# Reading the interface between a minibinder and a bacterial lipocalin

A glutamine on one strand of the target, a bacterial lipocalin family protein, formed hydrogen bonds to both an acidic and a basic side chain of an 85-residue helical minibinder. Around it lay methionine-bearing loops and strands of mixed polar and hydrophobic character.

Target sequence: MKKLLSVLFALFLIACTNPDISGTWTQPVPNMPTMTQGFILNPDGTAKSVNMATLQYETWTLNGNELTMTGRSIGNGQTIEFSETYILEKLSPDTLVLRNGDMELTYTRQ

Starting binder sequence: SVEETIKKIEEAVDDPEKIEEIMKEFMKEYPRKAKERLAQILQLYKDALAAGVSKKEAVEELLMLLIDFKKDPVYFKIIKEAAAQ

This is the structural model for those sequences.
């Protein structure tokens, strides 16, 4: 009983550790099922866009459950810088869910 | 909404005049700055057709721009505020 509980407690502690948010995170492009888009979060705090036409992510920070991403919105000779904070609703080894107000974005690790 | 507009465009791939009507009606939902961006997106679609890009490819490019527009932090707050008004 005590030894079994100790093993279960240790397994629970492992399951409670947060996965590293670094990596390549993509989602399907709606209505184009062979295409994906998303971003790369590098361990050094830099970011890069994956197959996004106008959104170029540049940096990220994570404070608690608040992911802040900066970048530029580029189109037709205009570039507008942004800094936006998303609520991190889920982070597992293969799934990332972000919320911004009413918008929810679900990504899969590549 | 962006989602409703995308669905209408998908149903009109072979009809560029209908796509222009759909986009112009969609642009009415937005304040000036967002409307100007959507007008630029529509013009890119029209320019692609004039340059000989196929109707299917031009729609795919248009949809990619609209999908990015929906996710764009610059315009997302404007779109949310318009829907709440």
């Amino acid at each position: 009983m005590k030894k079994l509980l100790s093993v279960l407690f240790a397994l629970f502690l492992i399951a409670c550790t947060n996965p590293d948010i670094s990596g390549t995170w993509t989602q399907p492009v709606p209505n184009m099922p062979t295409m994906t888009q998303g971003f790369i979060l590098n361990p050094d705090g830099t970011a890069k866009s994956v197959n996004m036409a106008t959104l170029q992510y540049e940096t990220w920070t994570l404070n608690g459950n608040e992911l802040t991403m900066t970048g530029r919105s580029i189109g037709n000779g205009q570039t507008i810088e942004f800094s936006e904070t998303y609520i991190l609703e889920k982070l597992s080894p293969d799934t990332l869910v972000l919320r911004n107000g009413d918008m929810e974005l679900t990504y899969t690790r590549q | 909404s962006v989602e409703e507009t995308i669905k209408k465009i998908e149903e009109a791939v072979d009809d560029p005049e209908k796509i222009e009507e759909i986009m112009k009606e969609f642009m009415k939902e937005y304040p000036r700055k967002a409307k100007e961006r959507l007008a630029q997106i529509l013009q890119l679609y029209k320019d692609a057709l004039a340059a000989g890009v196929s109707k299917k490819e031009a729609v795919e490019e248009l949809l990619m721009l609209l999908i990015d527009f929906k996710k764009d932090p610059v315009y997302f707050k404007i779109i949310k505020e318009a829907a709440a008004q």

Every structure and binding outcome here came from computation, and none was measured. Each variant was made from the best design so far and compared with it.

## The central helix and its surroundings

After D68Y, in binder helix 4, the binder was predicted to bind far more loosely. Asp68 had hydrogen-bonded to the target's Gln37 and the backbone of Ala53 and Thr54, while resting against Met52 and Ala53. The tyrosine variant could not be placed reliably. A bulky ring probably could not reproduce the close fit of a carboxylate against that backbone.

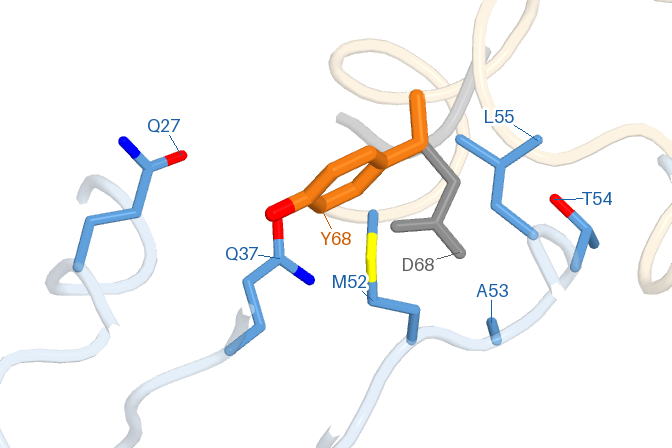
D68Y laid onto the earlier pose, with the old side chain gray, the new one orange, and target residues, including Gln37, Ala53 and Thr54, blue. These views use one predicted model apiece and draw its polar contacts as dashes; some don't hold up in repeat predictions, and the text doesn't count them.

Set against the starting design, the E10V variant was predicted to bind tighter. Glu10, in binder helix 1, had touched and hydrogen-bonded to target Asn31, whereas valine made no consistent target contact in this model. The contacts did not explain the gain. E10V was carried forward.

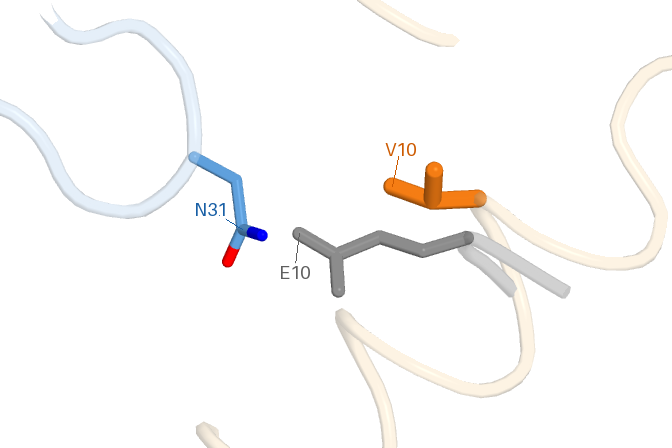
E10V beside target Asn31.

The modelled grip of the P73Y/F76R variant loosened sharply. In binder helix 5, Pro73 had nestled against the target's Leu55, Phe82 and Glu84, and Phe76 against target Asn100. No dependable binding arrangement emerged, and this pair alone could not show which change was responsible.

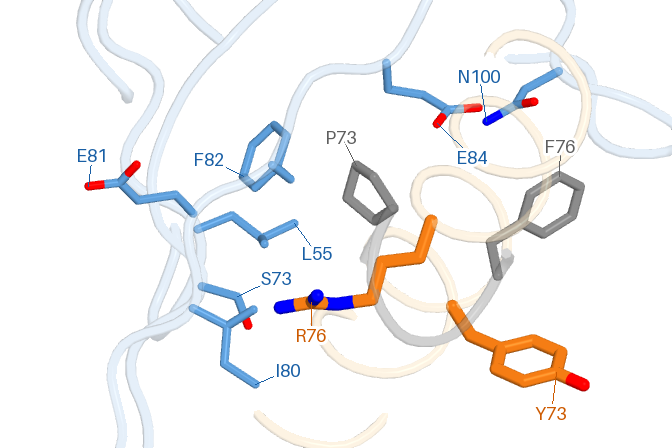
P73Y/F76R overlaid on the earlier pose, near target Leu55, Phe82, Glu84 and Asn100.

With D72Q in place, the target was expected to be held far more weakly. Asp72, in the binder loop between helices 4 and 5, had lain against target Leu55 and hydrogen-bonded to target Ser73. The variant's placement was uncertain. Glutamine can also form hydrogen bonds, so the aspartate's shorter reach or its charge may have mattered.

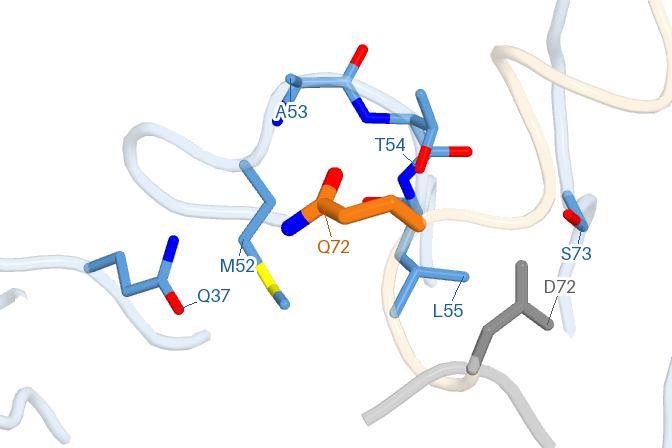
D72Q overlaid on the earlier pose, near target Thr54, Leu55 and Ser73.

The F76R variant far outperformed the best design so far in predicted binding. Where phenylalanine had simply leaned on target Asn100, arginine hydrogen-bonded to that residue's side chain and backbone and lay against target Met103. Binder Lys71 lost contact with target Leu105. A long hydrogen-bond donor apparently suited this polar edge, and F76R was kept alongside E10V. The result also pointed to P73Y as the likely cause of the earlier pair's setback.

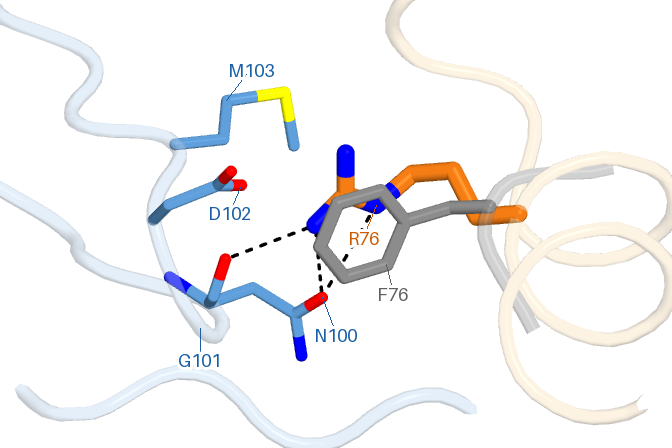
F76R among target Asn100, Gly101, Asp102 and Met103.

## Contacts around the target's Ala53, Leu55 and Ser73

In the V10A/D72T variant, the computed association with the target was far weaker than in the best design so far. In that design's model, binder Val10 had come to rest against target Asn31, and binder Asp72 still met the target's Leu55 and Ser73. The variant gave no trustworthy pose, and the effects of its changes could not be separated.

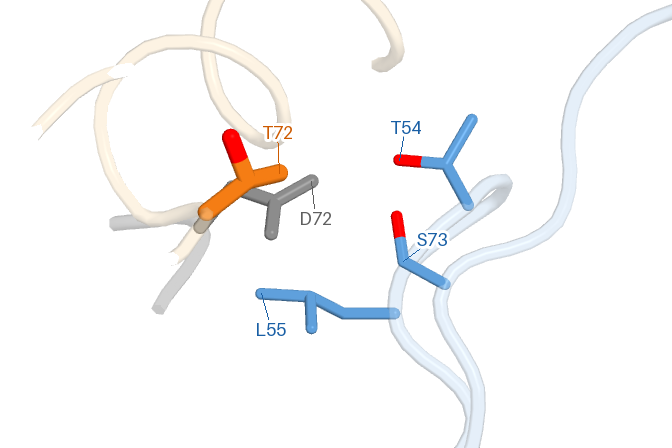
The D72T change of V10A/D72T, beside target Thr54, Leu55 and Ser73.

After D68L, predicted binding was much looser. Leucine resembles aspartate in its branched shape, but its side chain could offer no hydrogen bonds to the target's Gln37 or the backbone of Ala53 and Thr54. Although the variant had no reliable placement, the result suggested that filling this space was not enough without a polar tip.

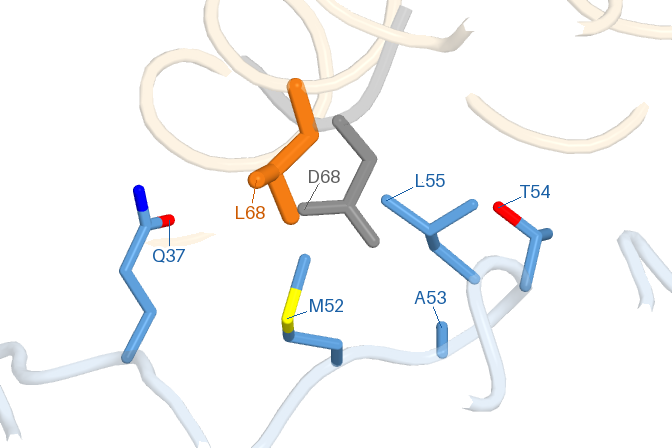
D68L near target Gln37, Met52, Ala53 and Thr54.

Compared with the best design so far, the D72T variant was predicted to bind far more weakly. It too lacked a convincing pose, so threonine was enough to cause a large loss without V10A. Neither glutamine nor threonine had substituted for aspartate beside the target's Leu55 and Ser73. The carboxylate may have supplied a particular hydrogen-bond geometry, or helped shape the binder's turn into helix 5.

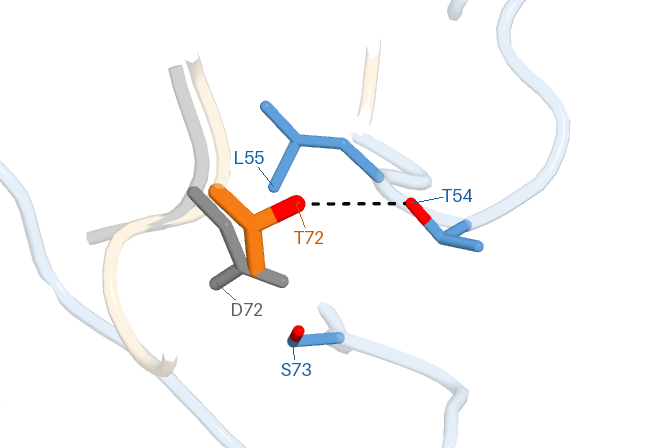
D72T beside target Thr54, Leu55 and Ser73.

The predicted grip of the R37S/D68V variant slackened greatly. Arg37, in binder helix 3, had only grazed the target's Thr54, Ile74, Gly75 and Asn76, while binder Asp68 had held its network of hydrogen bonds. No pose could be assigned with confidence. The old contacts made D68V the stronger suspect, though the pair could not establish that.

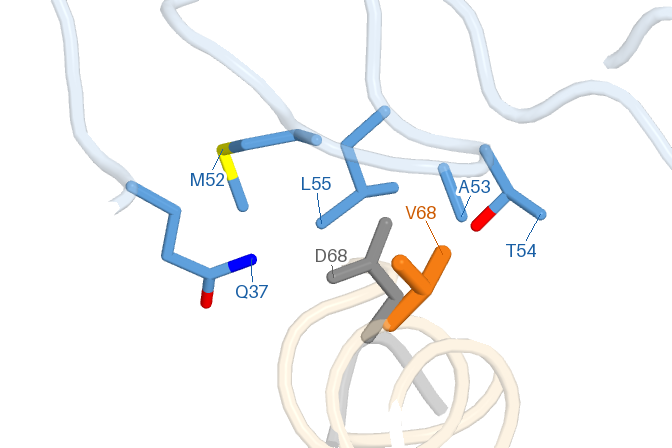
The D68V change of R37S/D68V, overlaid on the earlier pose near target Gln37, Ala53 and Thr54.

## Side chains facing the target's Asn100, Gln27 and Gln37

Had L63S/R76H been adopted, the target would have been held far more weakly, according to the prediction. Serine at binder position 63, in helix 4, still touched target Met32 as leucine had. Binder His76, however, only brushed the target's Glu84 and Asn100, without arginine's hydrogen bonds. Other contacts shifted too, including the loss of binder Asp72's contact with target Leu55. Histidine's shorter reach was a plausible cause, but a cost from serine could not be excluded.

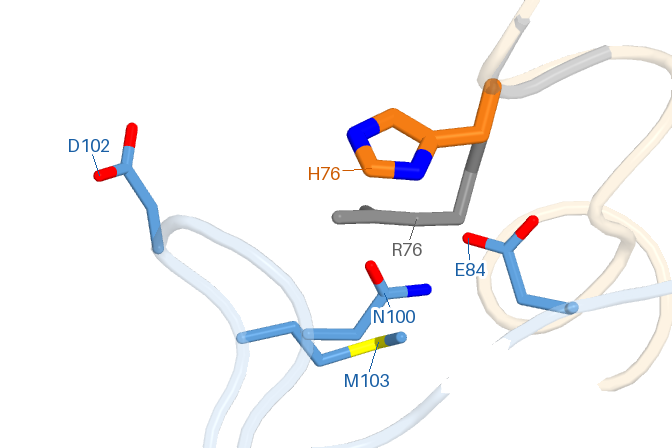
The R76H change of L63S/R76H, among target Glu84, Asn100, Asp102 and Met103.

The D68V variant fell far short of the best design so far in computed binding. Valine kept the contact with target Met52 but lost the hydrogen bonds to the target's Gln37, Ala53 and Thr54. Binder Lys71 also lost its bond to Gln37. New hydrophobic contacts elsewhere, with the target's Met35 and Val29, evidently did not compensate. D68V thus did not need R37S to produce a large loss.

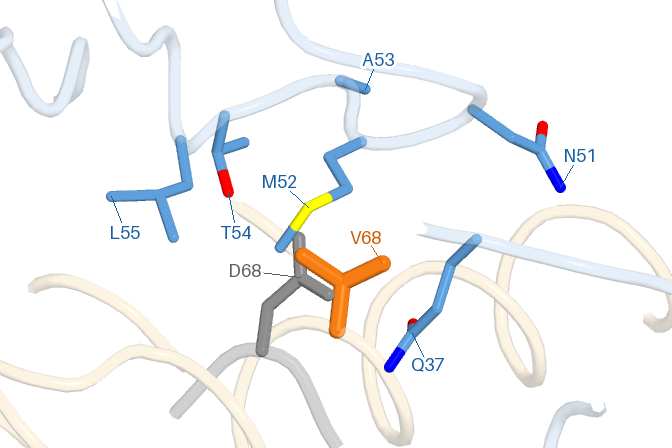
D68V near target Gln37, Met52, Ala53 and Thr54.

In the K71S variant, the predicted bond with the target was much weaker than in the best design so far. Lys71 had reached from binder helix 4 to hydrogen-bond with the target's Gln27 and Gln37, whereas serine merely lay against target Met103. Its hydroxyl was probably too close to the helix to bridge those glutamines.

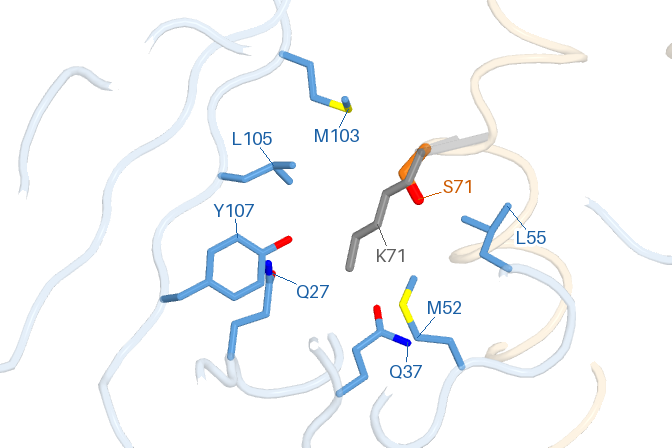
K71S near target Gln27, Gln37 and Met103.

After D68Q, the binder was predicted to bind about as before. Glutamine preserved the contact with target Met52 and the hydrogen bonds to the backbone of target Ala53 and Thr54, and it also bonded to the Thr54 side chain. Binder residues 68 and 71 both lost their bonds to target Gln37, while binder Met64 gained contact with it. Hydrogen bonding to the target backbone therefore seemed more important at position 68 than negative charge. With no clear gain, Asp68 stayed.

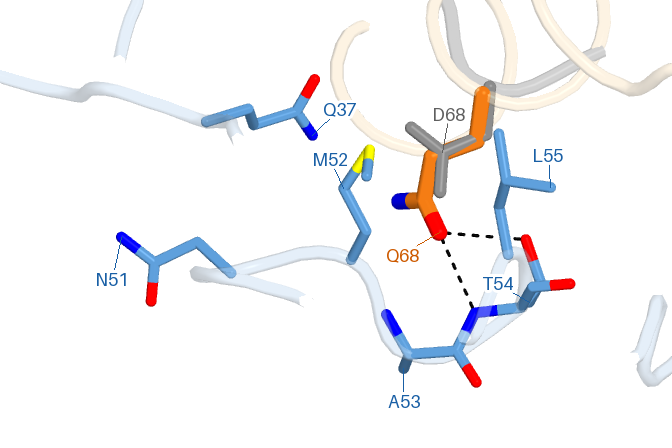
D68Q near target Gln37, Met52, Ala53 and Thr54.

Against the best design so far, the D68M/D72T variant was computed to bind far more weakly. It replaced both of the binder aspartates that faced the target stretch from Met52 to Leu55, and no reliable complex resulted. Methionine lacks a comparable polar tip, but D72T had already caused a large loss alone, so methionine's own effect remained unknown.

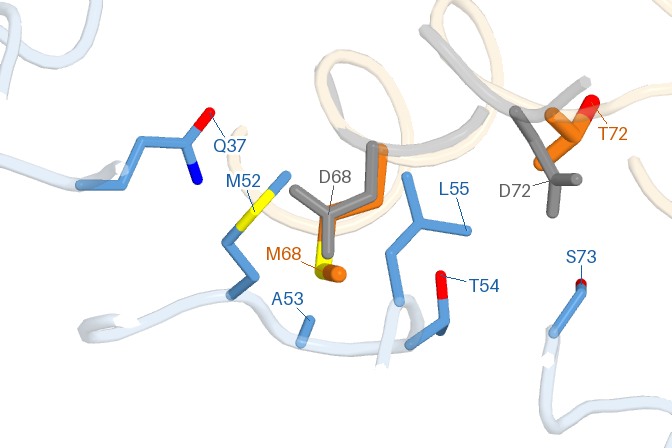
D68M/D72T overlaid on the earlier pose, near target Gln37, Ala53, Thr54, Leu55 and Ser73.

## Helix 4 and the target loop from Val29 to Met35

The modelled grip of the M64V variant loosened. Binder Met64 had lain against the target's Val29, Met32 and Asn51, while valine only skimmed the target's Met35, Gln37, Asn51 and Ala53. A short, branched side chain probably could not reach across this surface as flexible methionine had.

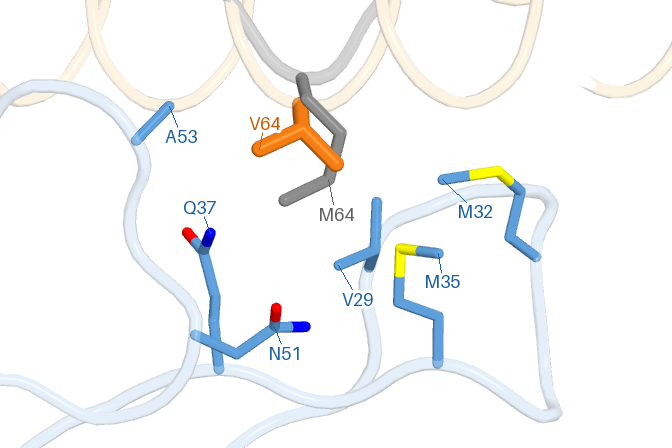
M64V among target Val29, Met32, Met35 and Asn51.

With M64S/K71N, the target was expected to be held much more weakly. Binder Ser64 exchanged methionine's packing for side-chain and backbone hydrogen bonds to target Gln37. Binder Asn71 lost lysine's bonds to the target's Gln27 and Gln37 and made only glancing contacts. Both changes shortened a long side chain, in keeping with the earlier losses at these positions, but their shares could not be separated.

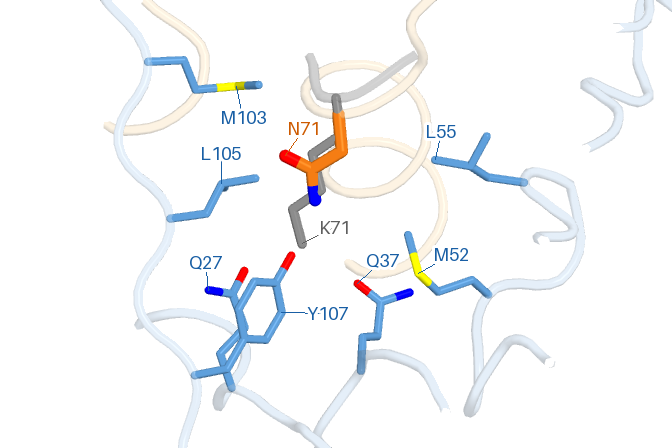
The K71N change of M64S/K71N, near target Gln27, Gln37, Met52 and Met103.

The L63V/I67M variant surpassed the best design so far in predicted binding. Both helix 4 positions kept their partners, with Val63 against target Met32 and Met67 against target Pro30. Binder Ile6 now also met Pro30, and binder Met64 gained contact with target Met35 and a hydrogen bond from its own backbone to target Gln37. Binder Asp68 lost its packing against target Ala53. The helix may have settled more snugly against the loop, although neither change could be credited alone. Both were kept.

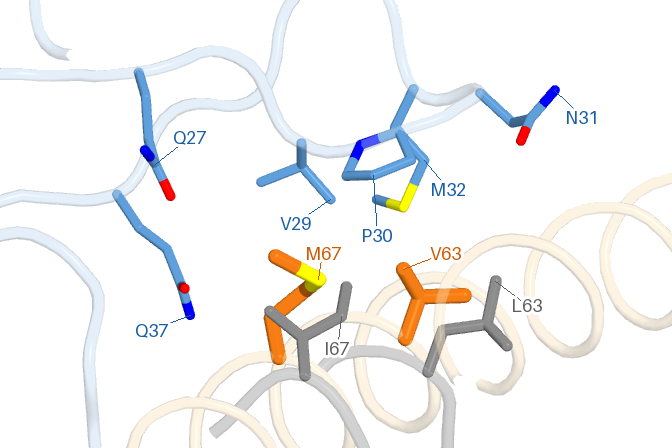
L63V/I67M beside target Val29, Pro30, Asn31 and Met32.

## The interface as a whole

The best design overall carried E10V/L63V/I67M/F76R. It was predicted to bind far better than the starting design, and its interface was modelled with confidence.

Final binder sequence: SVEETIKKIVEAVDDPEKIEEIMKEFMKEYPRKAKERLAQILQLYKDALAAGVSKKEAVEELVMLLMDFKKDPVYRKIIKEAAAQ

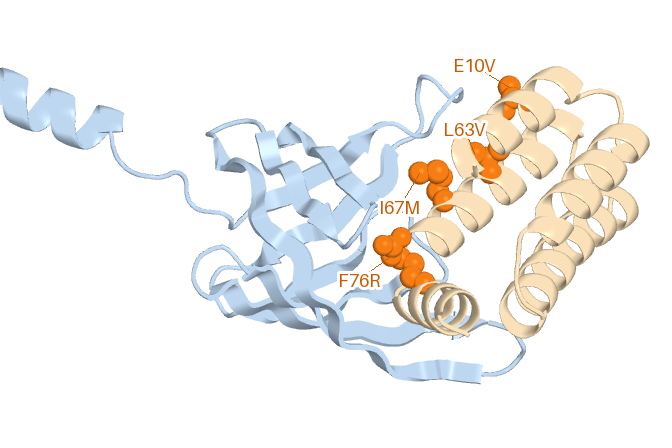
The final complex, with the target pale blue, the binder pale orange, and the side chains changed by E10V/L63V/I67M/F76R shown as orange spheres.

The predictions favored a binder with a precisely fitted polar center. Binder position 68 needed a side chain able to hydrogen-bond to the backbone of target Ala53 and Thr54, and either aspartate or glutamine served. Binder Lys71 supplied the reach to the target's Gln27 and Gln37, binder Asp72 met target Ser73, and arginine was strongly preferred at binder position 76, facing target Asn100.

Around that center, the predictions favored nonpolar binder side chains: methionine at 64 and the Val63 and Met67 pair against the target loop from Val29 to Met35, valine over glutamate at 10, and probably proline at 73 against the target's Leu55 and Phe82. They argued against tyrosine, leucine or valine at 68, glutamine or threonine at 72, and shortening the side chains at 64 and 71.